User: The target is the type VI secretion system secreted protein Hcp from Lonsdalea.

Target sequence: MSNMIYLKLTGKKQGLISSGCSNMNSTGKRFHLSHDNEICVYKLINTLSRDDYDPFRHVDIIKPIDKSTPLLANALNEKERLTCEFFFFRTVEYGRKELYFKFILQNAFLTDIRFIYPNSLLNIDCNPHESISFAYSSAIFEHVKGQTRSLLTGNESVQQSDYI

Starting binder: NRRERRERQEDREFLRIMDNFIAASDALYEYYVRQADENDLSEEELDELSAEYEEDVAQLEAALQAQLRALQRKYRSQ

This is the structural model for those sequences.
């Protein structure tokens, strides 16, 4: 049982870059979602800080090498504008997967791609993967199904106190 | 200049296309999750519901791709 993150990645020039990136069959659950056109994200780090000297915020992810890899290299080289939709799933009662959080980057672009090919002679627990860094100027945070308060919902986010 | 203004307009249209796609995708997901949660469906009916969702997602994504290709044609460099 694990929490899963999926990325739907769309570029202004290349279109749906995440198309065909996941081939996992998710059958055997009650209702299941197809992630065939979404990138599986192994790890995501997003830091929200008050730093007056950093003009851009960054998101770093770890993902498998997949069909998106050459398209991402092109997007980096061309500084293609991107929309990144991160879908966060959790396991709930009876083994169902439930979307509980969305994190959306707009006006984003790639800053770094690192390809990681671990030493196969001594490495039994690490497959080839890549680190992707995005810079963005705006983001939307949405909590799905209203079980907790939304932090950024249009211009009403200032009216709600998340501290109690 | 005209090139910068045209690029800003293209970016605004891209964002509008993405906003509409995201809203439609959210509505689609909520509808199918509600059907699965609120009805007493058999395993076979849940599989059919999942297949319908996948088909609708594919249609929505195909429409997205078509809109982005049209955007590219509209703003292709001369």

Every structure and binding outcome here is a prediction from modelling, not a measurement.

Binder Leu49 rests against target Phe31. What does L49Y do to binding?

Advisor: It is predicted to impair binding severely, and no reliable complex emerges. Tyrosine may be too bulky or polar beside Phe31.

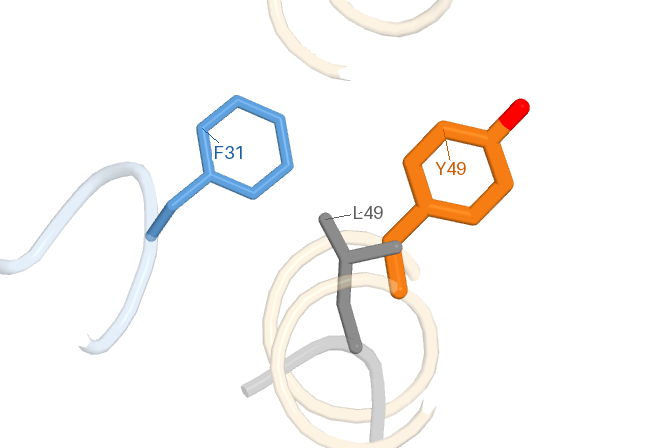
L49Y overlaid on the earlier pose near Phe31, with the old side chain gray, the new one orange and target residues blue. In every panel, a dashed line is a polar contact in that particular model; the text follows the consensus of the predictions, so the two can differ.

User: Binder Asp26 pairs with target Lys102 but lies near the like-charged Glu142. True or false: D26Y binds less tightly than the current lead.

Advisor: False; predicted binding is roughly equal, so the starting design stays. Tyr26 lies against Lys102, and new packing and relieved repulsion may offset the lost salt bridge.

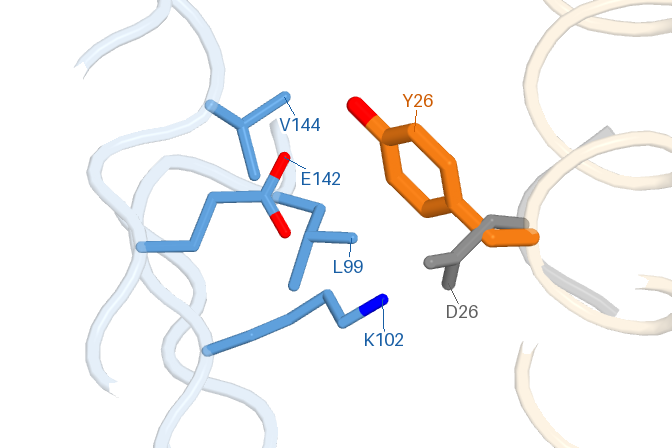
D26Y with target Lys102 and Glu142.

User: Binder Phe14 covers target Thr10, Gly11, Lys12, Arg81 and Leu82. Glu61 meets target Lys8, Leu16 and Asn37, and Gln72 touches target Lys13. Would F14Y+E61G+Q72E hurt?

Advisor: Yes, it's predicted to hurt. Tyr14 gains a hydrogen bond to target Thr83 but packs less widely, Gly61 gives up the Lys8 salt bridge, and Glu72 only grazes Lys13. Any of these could contribute.

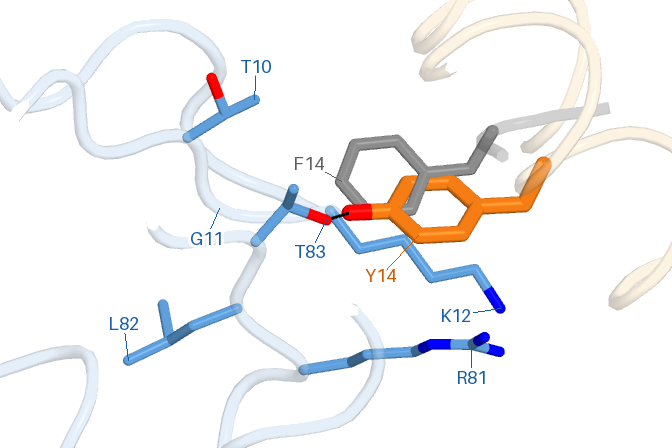
F14Y with target Lys12, Arg81 and Thr83.

User: Binder Ile22 sits against target Glu85 and Ile104. Summarise the consequence of I22M.

Advisor: Sharply reduced predicted binding, with no dependable pose. Isoleucine's compact, branched shape probably suits these strands better than a long, flexible chain.

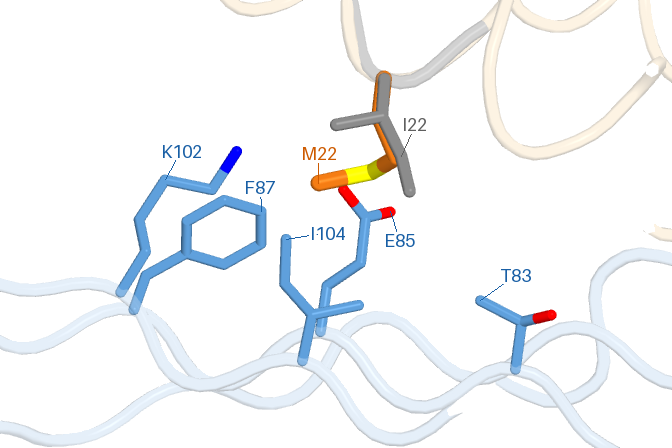
I22M superimposed on the earlier pose, near target Glu85 and Ile104.

User: Binder Leu68 lies over target Gly15. Characterise the outcome of L68Q.

Advisor: Greatly impaired binding is expected, and the binder cannot be placed with confidence. Glycine leaves backbone exposed, which a nonpolar side chain may cover better than an amide.

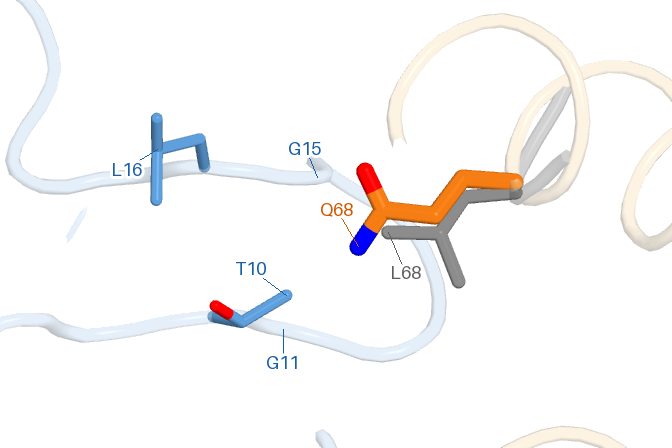
L68Q overlaid on the earlier pose, by target Gly15 and Leu16.

User: Binder Glu10 pairs with target Lys12 and Lys13, Val57 skims target Lys8, and Glu61 forms a salt bridge to that same lysine. Is E10Y+V57Y+E61W tolerated?

Advisor: No, predicted affinity falls steeply, leaving no trustworthy pose. Lost charge pairs and added aromatic bulk are both plausible causes.

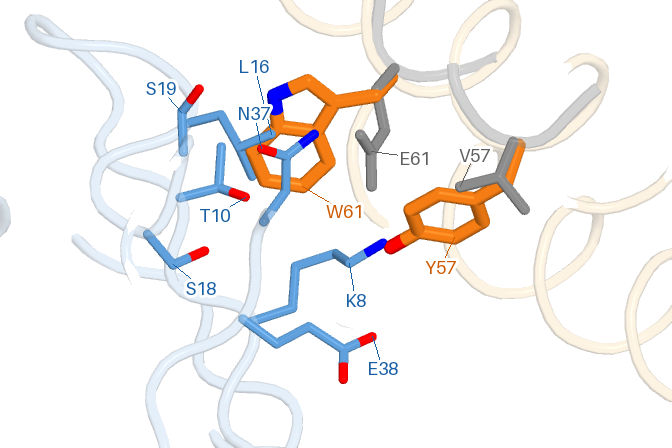
E61W and V57Y on the earlier pose, near target Lys8, Leu16 and Asn37.

User: What does D26P do, replacing the binder aspartate that pairs with target Lys102?

Advisor: It drastically weakens modelled binding, and no convincing complex forms. Tyrosine drops that salt bridge harmlessly, so the likelier problem is proline distorting the first helix.

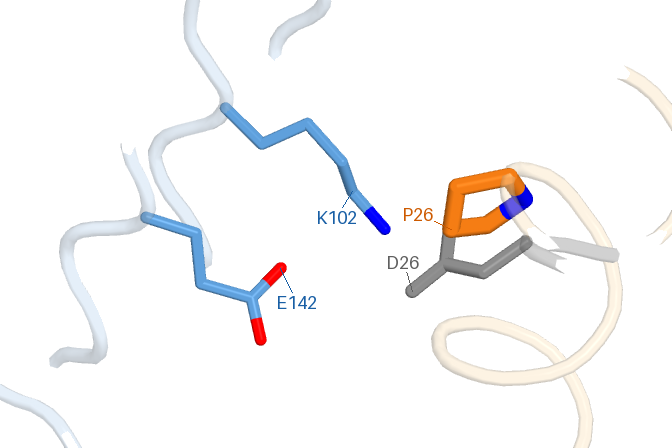
D26P superimposed on the earlier pose, beside target Lys102 and Glu142.

User: True or false: I22F, at the binder's contact with target Glu85 and Ile104, binds less tightly than the current lead.

Advisor: True, it is predicted to bind less tightly, though the drop is smaller than with methionine. Phe22 keeps both partners, but binder Asp19 loses its hydrogen bond to target Gln106. The larger ring may nudge the helix.

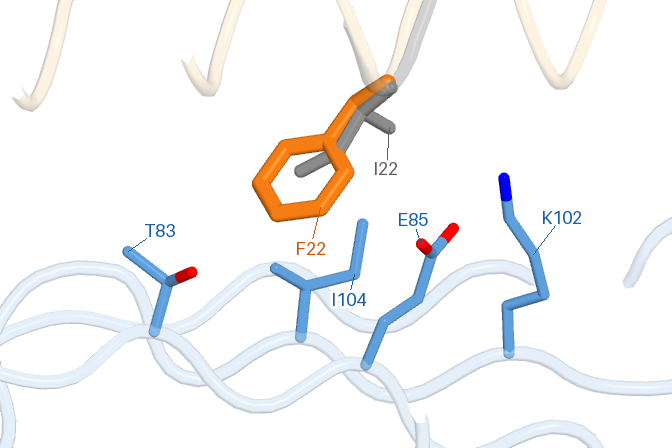
I22F with target Glu85 and Ile104.

User: Binder Asp11 forms a salt bridge with target Lys12. Would D11L hurt?

Advisor: Yes, it's predicted to hurt badly, with no reliable pose. Leucine cannot pair with lysine, suggesting that this positively charged loop favors an acidic partner.

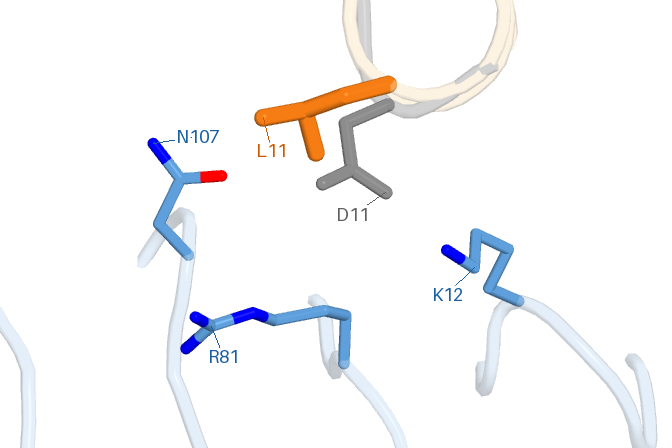
D11L overlaid on the earlier pose, near target Lys12 and Arg81.

User: Binder Phe14 spans target Thr10 to Lys12, plus Arg81 and Leu82. Summarise the consequence of F14W.

Advisor: Essentially unaltered predicted binding, so Phe14 stays. Tryptophan trades Thr10 and Gly11 for target Asn107 while keeping the rest, apparently an even exchange.

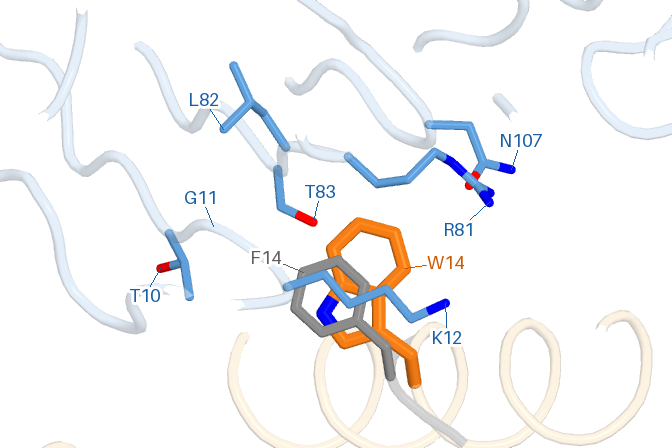
F14W with target Lys12, Arg81, Leu82 and Asn107.

User: Binder Met18 touches target Thr10 and Thr83. Characterise the outcome of M18T.

Advisor: Improved predicted binding, making this the current lead. Thr18 keeps both contacts and adds a hydrogen bond to Thr83. A short side chain with a hydroxyl seems well matched to these threonines.

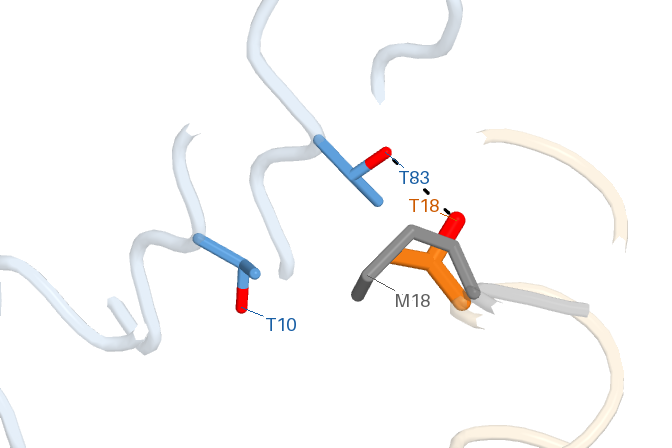
M18T with target Thr10 and Thr83.

User: Binder Glu54 now rests on target Ser34 and hydrogen-bonds to its backbone. Is E54N tolerated?

Advisor: Yes, and predicted affinity even improves, so it joins M18T in the current lead. Asn54 bonds to the backbone of both target His32 and Ser34. The likely advantage is that an amide can donate hydrogen bonds as well as accept them.

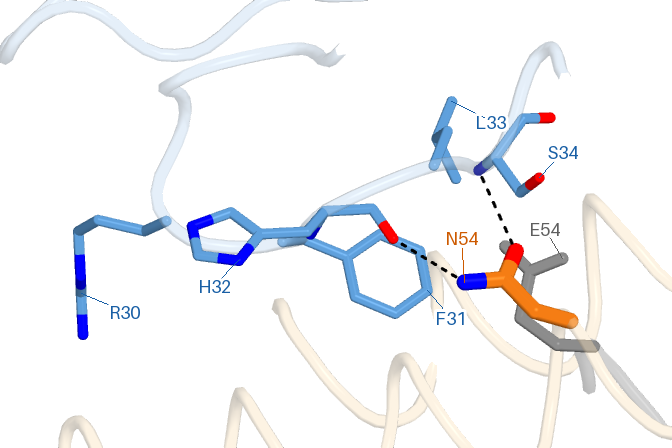
E54N with target His32, Leu33 and Ser34.

User: Binder Phe14 covers the patch around target Lys12, Phe21 leans on target Lys8, and Ser50 touches target Phe31 and bonds to the backbone of target His32. What does F14I+F21D+S50F do?

Advisor: It is expected to impair binding heavily, and the pose becomes uncertain. Two aromatic contacts go and a large ring replaces a small hydroxyl, but their effects cannot be separated.

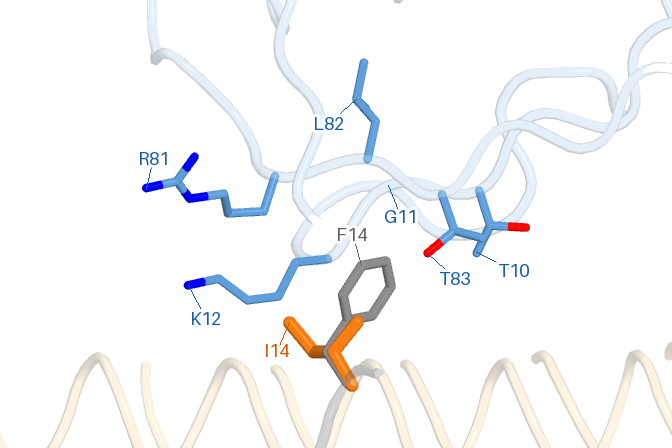
F14I on the earlier pose, near target Thr10, Lys12 and Arg81.

User: Binder Asn54 holds the backbone of target His32 and Ser34, Glu61 engages target Lys8 and Asn37, and Gln72 just brushes target Lys13. True or false: N54K+E61M+Q72N binds less tightly than the current lead.

Advisor: True, far less tightly in the prediction, with no credible complex. Removing both the amide at 54 and the acid at 61 may strip the second helix of important polar anchors.

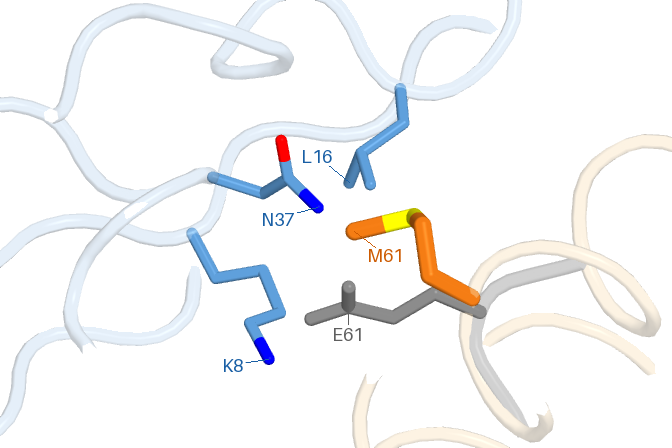
E61M overlaid on the earlier pose, by target Lys8, Leu16 and Asn37.

User: In the current lead, binder Asp26 pairs with target Lys102 but sits near target Glu85 and Glu142. Would D26R hurt?

Advisor: No, it should help, according to the prediction, and it is carried forward. Arg26 forms a salt bridge with Glu142, while binder Val33 and Ala36 gain contact with target Arg30. Turning repulsion into attraction apparently outweighs having target Arg149 nearby.

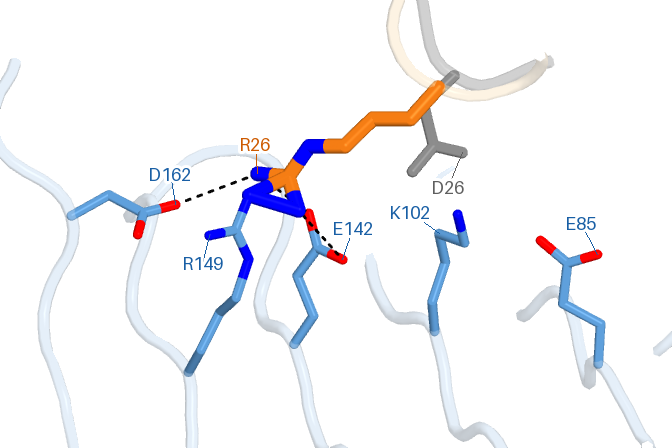
D26R with target Glu85, Lys102, Glu142 and Arg149.

User: Binder Leu15 touches target Gln106, Ile22 meets target Glu85 and Ile104, and Asn54 bonds to the backbone of target His32 and Ser34. Summarise the consequence of L15K+I22M+N54S.

Advisor: Greatly reduced predicted binding. Lys15 and Ser54 hardly reach their partners, and the backbone bonds at 54 disappear. Met22 keeps its contacts and adds target Thr83, but its earlier poor showing alone makes it a suspect too.

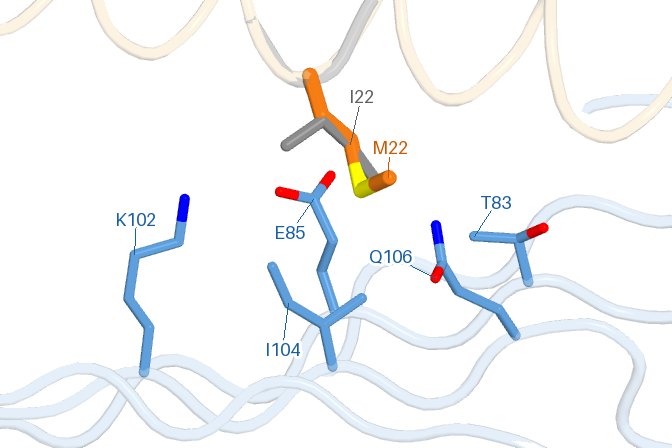
I22M with target Thr83, Glu85 and Ile104.

User: Binder Asp19 hydrogen-bonds to target Gln106, Leu46 now only grazes target Arg30, and Glu61 engages target Lys8, Leu16 and Asn37. Characterise the outcome of D19N+L46I+E61D.

Advisor: Improved predicted binding, and all three are kept. Asn19 retains the Gln106 bond, Ile46 settles against target His32, and the shorter Asp61 preserves the Lys8 salt bridge and Asn37 hydrogen bond. The fit may be snugger, but no single mutation can take the credit.

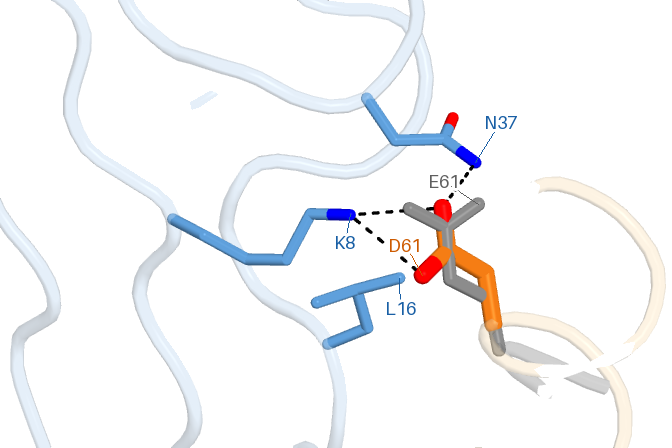
E61D with target Lys8, Leu16 and Asn37.

User: Which design comes out best?

Advisor: The one carrying M18T+D19N+D26R+L46I+E54N+E61D, which has a confidently modelled interface and is predicted to bind far better than the start.

Final binder: NRRERRERQEDREFLRITNNFIAASRALYEYYVRQADENDLSEEEIDELSAEYNEDVAQLDAALQAQLRALQRKYRSQ

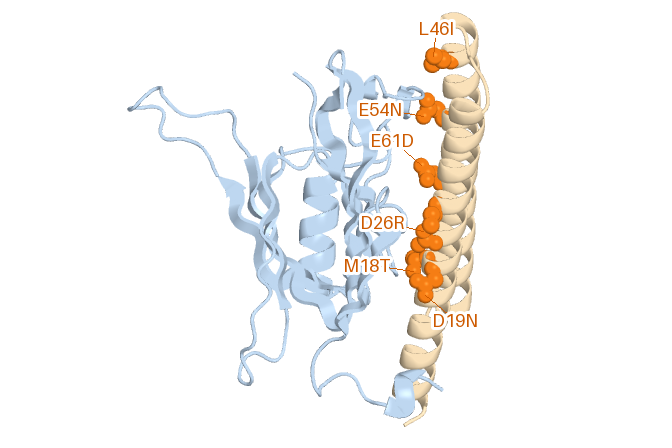
The final complex, with the target pale blue, the binder pale orange and side chains that differ from the start as orange spheres.

User: What does this target want from a binder?

Advisor: On the binder's first helix, the predictions favor acidic residues facing target Lys12, especially Asp11, and phenylalanine or tryptophan at 14. They also favor threonine at 18 for target Thr83, isoleucine at 22 against target Ile104, and arginine at 26 for target Glu142.

On the second helix, they favor asparagine at 54 for the backbone of target His32 and Ser34, and leucine at 68 over target Gly15. An acid at 61 for target Lys8 also looks useful, though that position only changes alongside others. Binder Tyr29, Tyr32, Val33 and Tyr53 surround target Phe31, but their preferences are untested.

The predictions argue against proline at 26, longer or bulkier side chains at 22, tyrosine at 49, glutamine at 68, and trading Asp11's charge for a hydrophobic group.